# Mutating a helical minibinder against Aste57867_19595

The binding site on the Aste57867_19595 protein of *Aphanomyces stellatus* mixes aliphatic and aromatic side chains with charged ones, spread over several helices and loops. A binder has to fit this uneven surface while making up for the water it strips from polar groups on both sides.

Target sequence: MSPTTTHLKEGKANSLVFAGVNFNIYKVRIQAKLRDKGLWKVVSGEDTRDDDADDDDEFDSKEDKAFDILVNSLDDDNLAYVSHVTTSKEVWDLLVTRYEARTYAEVSHVIHELHTKVYAPGSSMQKHVTDMRGLQQKLLLMGSRVDDDMLGRILLTSVKEAFPRRWKYCAAANRLQRSTRLPTGCWPRKMK

The starting design is an 87-residue minibinder with four helices: SGLFSDEFFMEIVDLLKIVPGIPIDLLHKLLQFFEDVADKYESGELESEEVREALVERFMEIIEEILPFMSDEQVEELEDIIERYAQ

This is the structural model for those sequences.
């Protein structure tokens, strides 16, 4: 056997190869690339081949280019998954089907984690808030938005179960009442 | 109970959960304050009148930042909570 001319794998030279991580970002990037080349309507199915027996060389040329761009954007696992279809629309539809269900499951898991997170008494409040912000950001990158108003409500819920155990030891701080005086203007009913 | 008791904090938290639009950094600031009070209680620092007065001042500052997000009815409820626990 002659020495193989195994050049470096060409997939490594293409840093935009989709490996099944963060389909929403891949989706935005690949759609932008296809639109820039005038190919997206072929992939989406908005533009279809004219079957009236006329040649449709323009459609066929666009389809060939779109298919090439799509399959060369995929790692070997995803390429194997779509290897049985021959059109760019079919490739795209298979990828959407594969990754929208996975994305939904991942989003549901992170949403569940966020809503069940509990502040541990005596731990860092700063870390707890930072961790919840991290889950919010993770959801945003997955295309699912939890706005700050909702995050605030989840935060307030996450600390309630910690309070009964901790605050029993603080209930004896009643002496604060006797030493506290509120200036006349501190609590005006209409100040705000 | 008393100002900064478990019951007081729970009533404040329950009220704020239905107030829309409060920046999460203000909520964090308030929750950090409650944790600091608990830490000072455990350390015995709450026996100092100076420490207690500083905590009241800090609480008032935080609440004043939150008030703009509250309706008149919610501010009234907040004032009622504070009056009940400040007795």
């Amino acid at each position: 056997m002659s020495p193989t001319t195994t050049h470096l794998k060409e997939g490594k030279a293409n840093s935009l190869v989709f490996a099944g991580v963060n389909f929403n970002i891949y989706k935005v990037r690949i759609q932008a690339k296809l639109r820039d080349k005038g190919l997206w309507k072929v992939v989406s199915g908005e533009d279809t081949r004219d079957d009236d027996a006329d040649d449709d060389d323009e459609f066929d040329s666009k389809e060939d280019k779109a298919f090439d761009i799509l399959v060369n954007s995929l790692d070997d696992d995803n390429l194997a998954y779509v290897s049985h279809v021959t059109t760019s629309k079919e490739v795209w539809d298979l990828l959407v089907t594969r990754y929208e269900a996975r994305t939904y499951a991942e989003v549901s898991h992170v949403i569940h984690e966020l809503h069940t997170k509990v502040y541990a008494p005596g731990s860092s409040m700063q870390k707890h808030v930072t961790d919840m912000r991290g889950l919010q950001q993770k959801l945003l990158l997955m295309g699912s938005r939890v706005d700050d108003d909702m995050l605030g409500r989840i935060l307030l819920t996450s600390v309630k179960e910690a309070f009964p155990r901790r605050w029993k030891y603080c209930a004896a701080a009643n002496r604060l009442q006797r030493s506290t005086r509120l200036p006349t203007g501190c609590w005006p009913r209409k100040m705000k | 109970s008393g100002l900064f008791s478990d019951e007081f904090f729970m009533e404040i938290v329950d009220l704020l959960k239905i107030v829309p639009g409060i920046p999460i950094d203000l909520l964090h600031k308030l929750l950090q304050f409650f944790e600091d009070v608990a830490d000072k209680y455990e350390s015995g620092e709450l026996e100092s009148e100076e420490v207690r007065e500083a905590l009241v001042e800090r609480f008032m500052e935080i609440i004043e930042e939150i008030l703009p997000f509250m309706s008149d009815e919610q501010v009234e409820e907040l004032e009622d909570i504070i009056e009940r626990y400040a007795q």

All structures and outcomes here come from computation, with no assay behind them. Each round mutates the working design, meaning the best binder so far. Residues numbered above 100 belong to the target, and all the others belong to the binder.

## Round 1: L16->S/L31->I/L67->M

Binder L31, on helix 2, sits against a hydrophobic patch formed by target M125, L155, L156 and V159. L16 on helix 1 only grazes target L156, and L67 on helix 3 makes no consistent contact.

Compared with the working design, the binder carrying these mutations shows a large loss of predicted affinity. It cannot be placed reliably on the target. Isoleucine branches closer to the backbone than leucine and may fit the patch poorly, although the other two mutations could contribute.

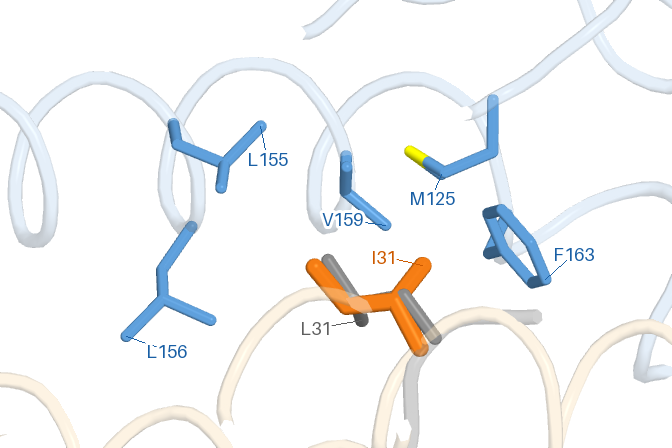
L31->I beside target M125, L155, L156 and V159, with the old side chain in gray, the new one in orange and target residues in blue. Throughout, dashed lines are the polar contacts of just the one model drawn; the text follows the consensus of the predictions, so the two can differ.

## Round 2: F9->I/L27->Y/A86->N

F9 on helix 1 rests against target W167, while L27 on helix 2 covers target G152 and L156. A86 on helix 4 has no regular partner.

After these mutations, the binder is expected to lose affinity, and its position becomes uncertain. Glycine lets a neighboring helix approach closely, so tyrosine may be too bulky opposite G152. Removing the aromatic ring beside W167 is another possible cost.

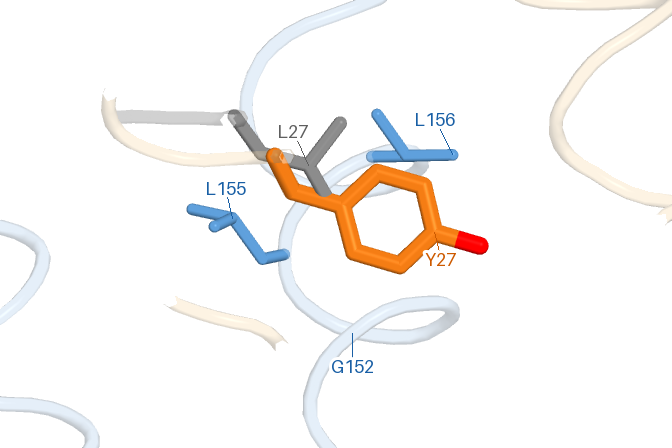
L27->Y with target G152, L155 and L156.

## Round 3: L3->Q/H28->D/A38->D

On helix 2, H28 lies against target Q126 and V129, and A38 meets target W167. The loop residue L3 brushes target Q177.

Think of this set as a predicted downgrade to binding. No dependable arrangement of the complex emerges. Both aspartates bring charge to positions facing nonpolar side chains, where shedding water is probably costly, but their effects cannot be separated.

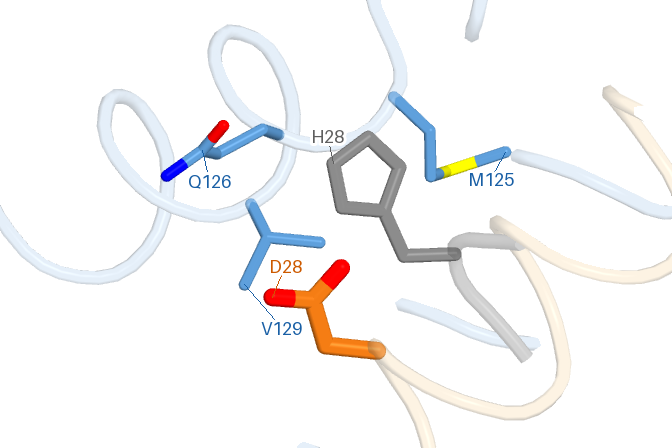
H28->D with target M125, Q126 and V129.

## Round 4: H28->F

H28 now changes alone, trading its polar ring over target Q126 and V129 for a larger, nonpolar one.

The predicted outcome is a loss of affinity. F28 keeps both neighbors and adds target M125, but the binder shifts and K17 loses its backbone hydrogen bond to target R153. The ring seems to gain local packing at the expense of the wider fit.

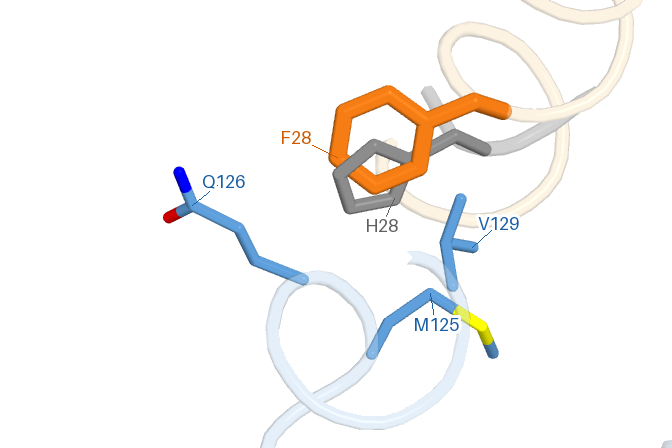
H28->F with target M125, Q126 and V129.

## Round 5: G2->Q/L31->I/E35->Y

E35 on helix 2 touches and hydrogen-bonds to target Y119, and forms a salt bridge with target R166. L31 occupies the hydrophobic patch, and the loop residue G2 hardly reaches target Q177.

Relative to the working design, this variant shows a large drop in computed affinity, with no well-defined binding position. Tyrosine cannot preserve the salt bridge. L31->I is also a suspect, since it appears in round 1 with a similar result.

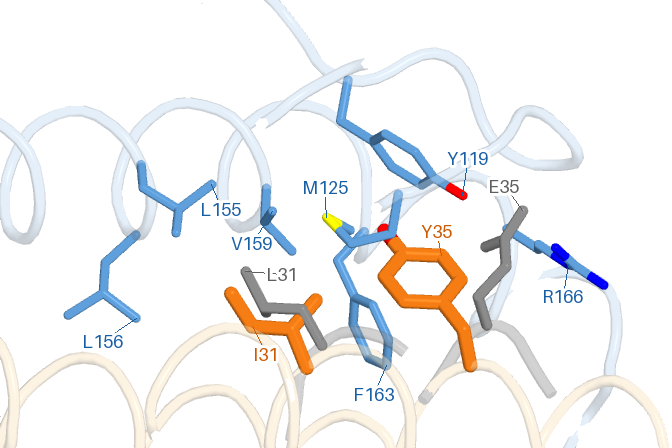
E35->Y/L31->I with target Y119, M125, L155, L156, V159 and R166.

## Round 6: L27->W

Tryptophan, the largest side chain, replaces the leucine that covers target G152 and L156.

After L27->W, the binder is predicted to bind more weakly, and the new contacts cannot be assigned with confidence. This single mutation shows that position 27 matters in its own right. The likely reason is that a rigid double ring does not fit the space leucine uses.

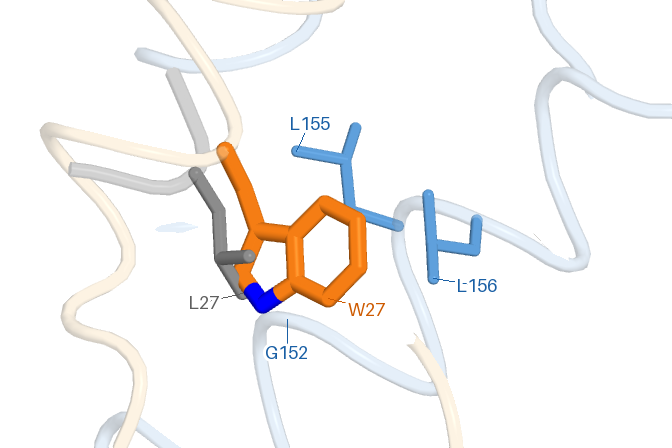
L27->W with target G152, L155 and L156.

## Round 7: L31->Q

Glutamine puts a polar amide where L31 contacts target M125, L155, L156 and V159.

Think of L31->Q as a major downgrade to modelled binding. No reliable complex results. Those four target side chains offer an amide no good hydrogen-bond partner, so burying it probably sacrifices both hydration and hydrophobic packing.

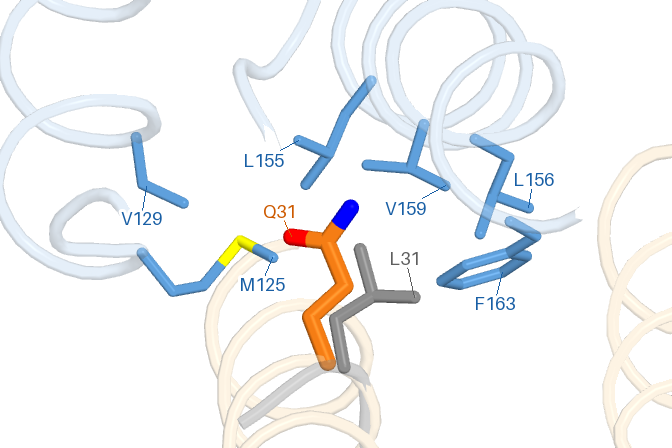
L31->Q laid onto the earlier design's pose, with target M125, L155, L156 and V159.

## Round 8: I24->Q

I24, near the start of helix 2, nestles against target L151, G152 and L155.

The prediction for I24->Q is a large loss of affinity, again without a trustworthy placement. As at position 31, an amide has replaced a hydrocarbon facing nonpolar residues. This suggests that hydrophobic contact is needed along successive turns of the helix.

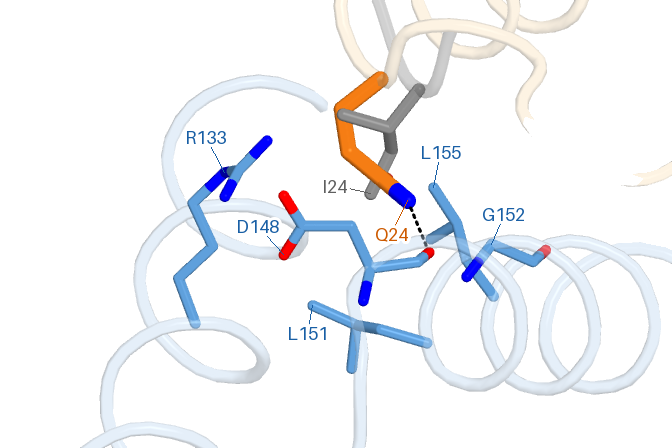
I24->Q with target R133, D148, L151, G152 and L155.

## Round 9: L27->Y/F34->Y/E76->K

L27 covers target G152 and L156, and F34, farther along helix 2, leans on target W167. E76 on helix 4 has no lasting contact.

Against the working design, this binder shows a steep fall in predicted affinity, and its bound position is unresolved. L27->Y may again crowd the target helix. The loss exceeds that of round 2, so the added hydroxyl at 34 or the charge reversal at 76 may also matter.

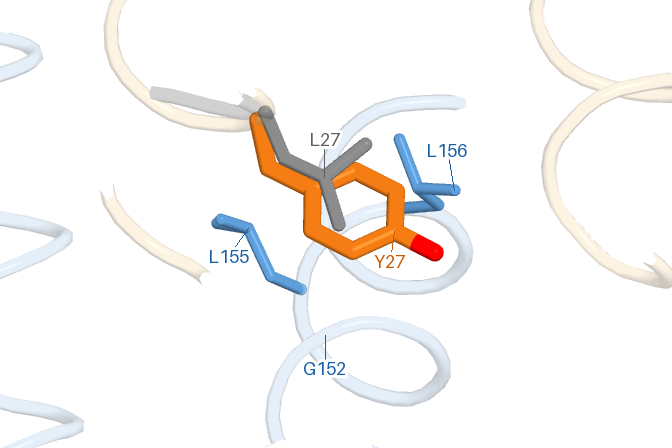
L27->Y laid onto the earlier design's pose, with target G152, L155 and L156.

## Round 10: L27->A/L31->I/I82->V

L27 and L31 both touch target L156 and its neighbors, while I82 on helix 4 meets target W187.

After these mutations, the binder is expected to lose much of its affinity. It has no convincing placement, even though all three new residues are nonpolar. Alanine and valine may leave gaps, and isoleucine changes the shape at 31, so hydrophobic character alone appears insufficient.

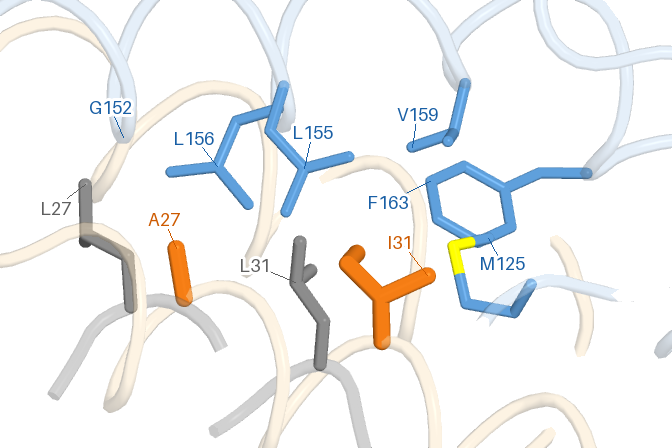
L31->I/L27->A with target M125, G152, L155, L156 and V159.

## Round 11: P20->V/Q32->T/D39->E

The loop residue P20 skims target D149 and R153. On helix 2, Q32 lightly touches target M125 and Q126, and D39 forms a salt bridge with target R166.

Think of this set as roughly neutral for predicted binding, so the starting design remains the working design. V20 and T32 stay peripheral, and E39 loses the salt bridge. Elsewhere, E64 gains contact with target P188 and I24 leaves target L155. The bridge may be dispensable because binder E35 and E42 also pair with R166.

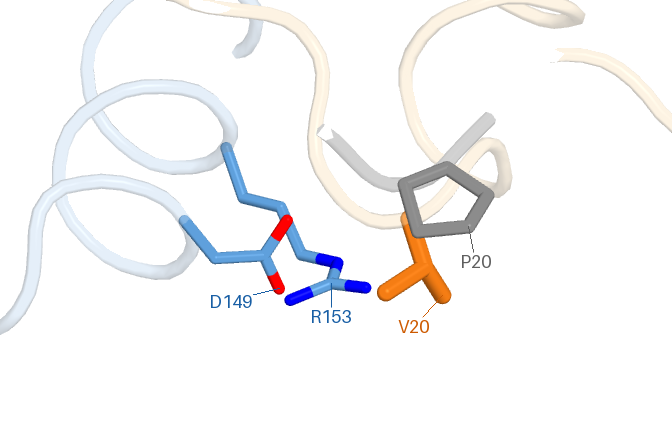
P20->V with target D149 and R153.

## Round 12: H28->Q

A flexible, neutral amide replaces the histidine ring beside target Q126 and V129.

The predicted outcome is a gain of affinity, and H28->Q joins the working design. Q28 retains only the V129 contact. Meanwhile, E35 gains a hydrogen bond to the backbone of target G122, and I24 loses contact with target L155. Glutamine may let helix 2 settle more comfortably than either ring does, without introducing the charge of aspartate.

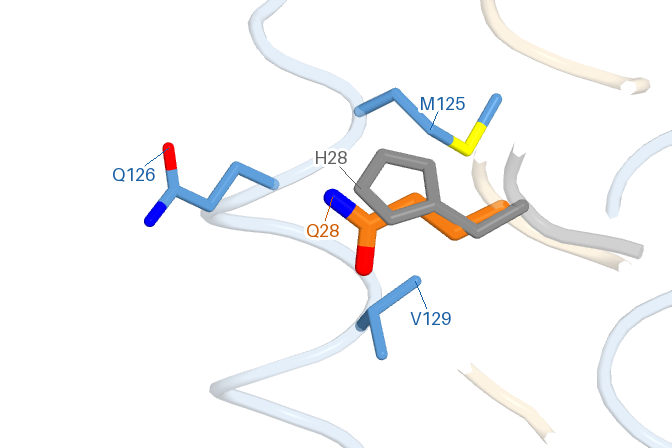
H28->Q with target M125, Q126 and V129.

## Round 13: Q32->E

Q32 makes only glancing contact with target M125. Glutamate keeps nearly the same shape and adds a negative charge.

Compared with the working design, this binder shows essentially unchanged predicted affinity, and the mutation is not kept. E32 sits more fully against M125, but the hydrogen bonds from D6 to target W167 and from E35 to target G122 disappear, as does M10's contact with target P164. These changes may offset one another.

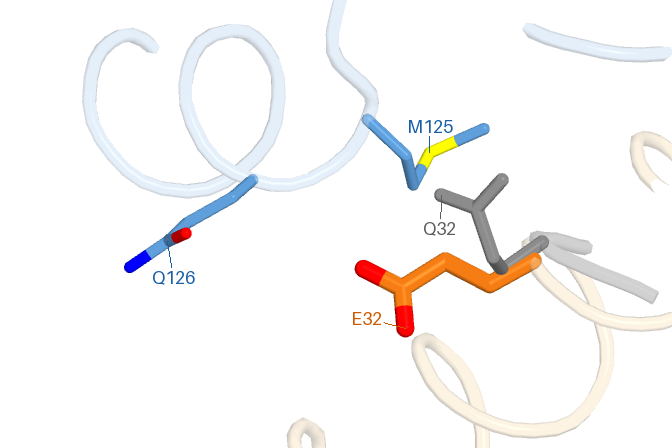
Q32->E with target M125 and Q126.

## Round 14: D6->F

D6 on helix 1 lies against target W167 and hydrogen-bonds to the backbone of W167 and K168.

After D6->F, the binder is expected to lose affinity. F6 contacts target F163 and W167, but cannot make those hydrogen bonds, and M10 parts from target P164. Aromatic packing apparently does not compensate for removing an acidic side chain here.

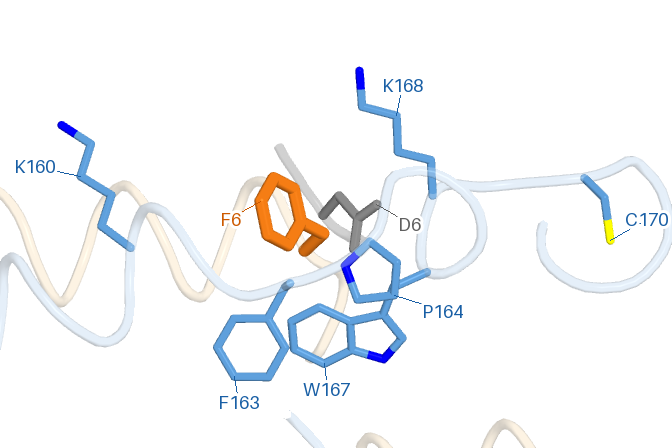
D6->F with target F163, P164, W167 and K168.

## Round 15: D6->E/E35->M/Y41->M

D6 bonds to the target backbone at W167 and K168, and E35 makes polar contacts with target Y119, G122 and R166. Y41 on helix 2 has no stable contact in the working design.

Think of this set as a predicted upgrade to binding, with all three mutations carried forward. E6 now rests against target F163 and W167, M35 against Y119 and F163, and M41 against W167, C170 and A173. Binder V13, I24 and Q32 gain contacts, and K17 is no longer close to the like charge of target K160, although F34 leaves W167.

Flexible methionines may mold to this aromatic region well enough to outweigh the lost polar bonds, but no single mutation can take the credit. E6 also lacks the backbone hydrogen bonds of D6, so these are evidently not essential in this combination.

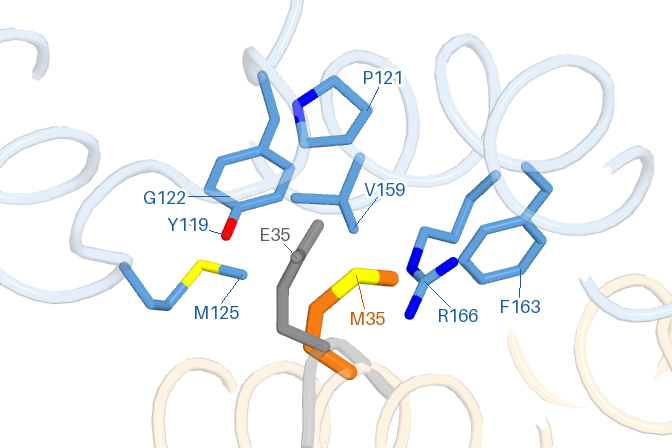
E35->M with target Y119, G122, F163 and R166.

## Round 16: E6->Y/Q32->L/E79->Q

E6 contacts target F163 and W167, and Q32 contacts target M125. E79 on helix 4 touches and hydrogen-bonds to target W187.

The computed outcome is a large loss of affinity. Y6 adds target P164 and a hydrogen bond to the K160 backbone, L32 stays on M125, and Q79 moves its hydrogen bond to the backbone of target M191. However, M10 and V13 both lose target F163, M10 also loses P164, and K17 again approaches K160. As in round 14, a ring at position 6 may disturb the packing of helix 1, though here it does not act alone.

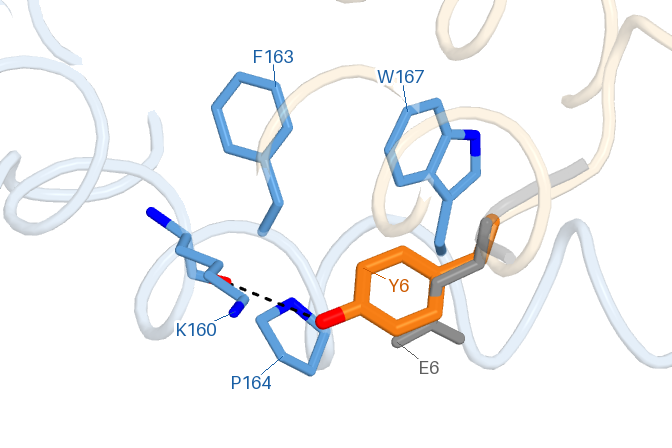
E6->Y with target K160, F163, P164 and W167.

## Round 17: E42->D/E79->L/Q87->E

E42 on helix 2 forms a salt bridge with target R166, and E79 hydrogen-bonds to target W187. The terminal Q87 has no consistent partner.

Relative to the working design, this binder shows lower predicted affinity. D42 keeps the salt bridge, L79 leaves W187 for target M191 and K192, and E87 grazes target R181. F4 gains target T180, while F9, M10 and V13 each lose a contact. Giving up the W187 hydrogen bond is one plausible cost among several.

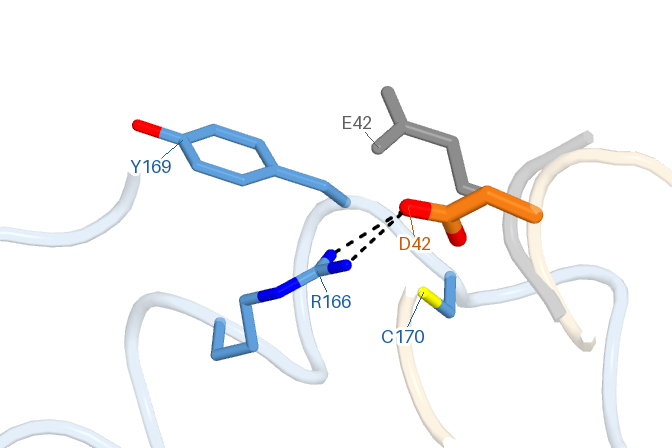
E42->D with target R166, Y169 and C170.

## Round 18: S5->L/L31->V/I63->Q

L31 fills the patch of target M125, L155, L156 and V159. The loop residue S5 brushes target W167 and Q177, and I63 on helix 3 just reaches target P188.

After these mutations, the binder is predicted to bind far more weakly. L5 settles on W167, Q63 has no steady partner, and V31 keeps only M125 and V159. The binder shifts, gaining some contacts near its N-terminus while E6, M10 and V13 all lose target F163. Valine is probably too short to span the patch, though the other mutations may share the blame.

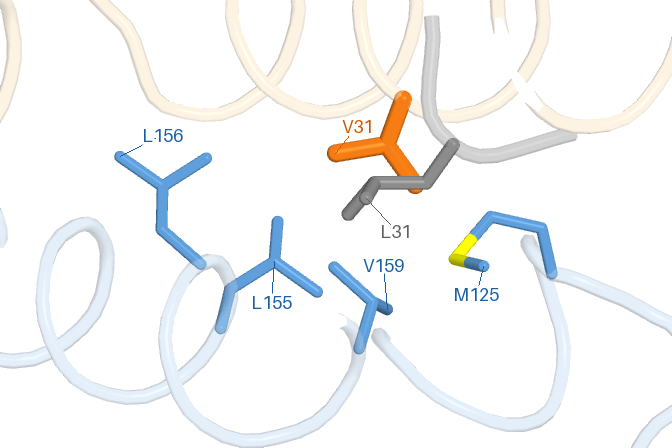
L31->V with target M125, L155, L156 and V159.

## The final design: D6->E/H28->Q/E35->M/Y41->M

The best design overall comes from round 15 and includes the mutation from round 12. Its modelled interface is confident, and it is predicted to bind far better than the starting design.

Final sequence: SGLFSEEFFMEIVDLLKIVPGIPIDLLQKLLQFFMDVADKMESGELESEEVREALVERFMEIIEEILPFMSDEQVEELEDIIERYAQ

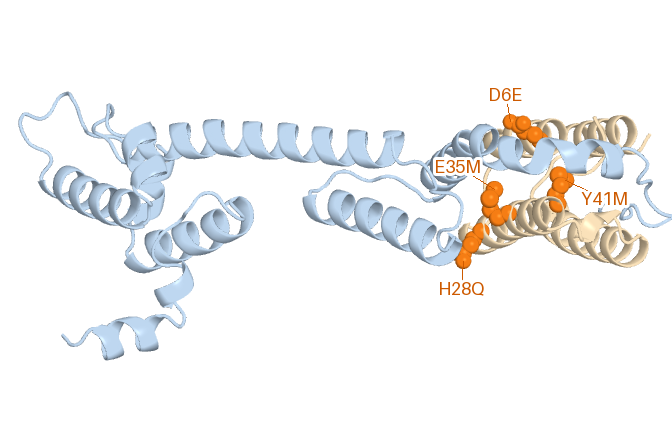
The whole final complex, with the target in pale blue, the binder in pale orange and the side chains that differ from the start as orange spheres.

## What this target wants from a binder

The predictions favor an aliphatic stripe on helix 2, with I24, L27 and L31 covering the target surface around L151, G152, L155, L156 and V159. Leucine looks especially important at 31, where every variant with a replacement fares far worse. Avoid glutamine at 24 or 31 and bulky rings at 27. Smaller side chains at 27 and beta-branched ones at 31 also look risky, although they appear only alongside other mutations.

Beside this stripe, the predictions favor a neutral, flexible glutamine at 28. Around target Y119, F163 and W167, they favor methionines at 35 and 41 together with glutamate at 6, a position where aromatic rings are best avoided. It also appears useful to preserve the packing of binder F9, M10 and V13 around F163, and the hydrogen bond from E79 to target W187. Acidic residues at 39 and 42 pair with target R166, though position 39, like 32, seems tolerant of modest changes. Throughout, a side chain that adds contacts of its own can still lower predicted affinity when its neighbors lose theirs.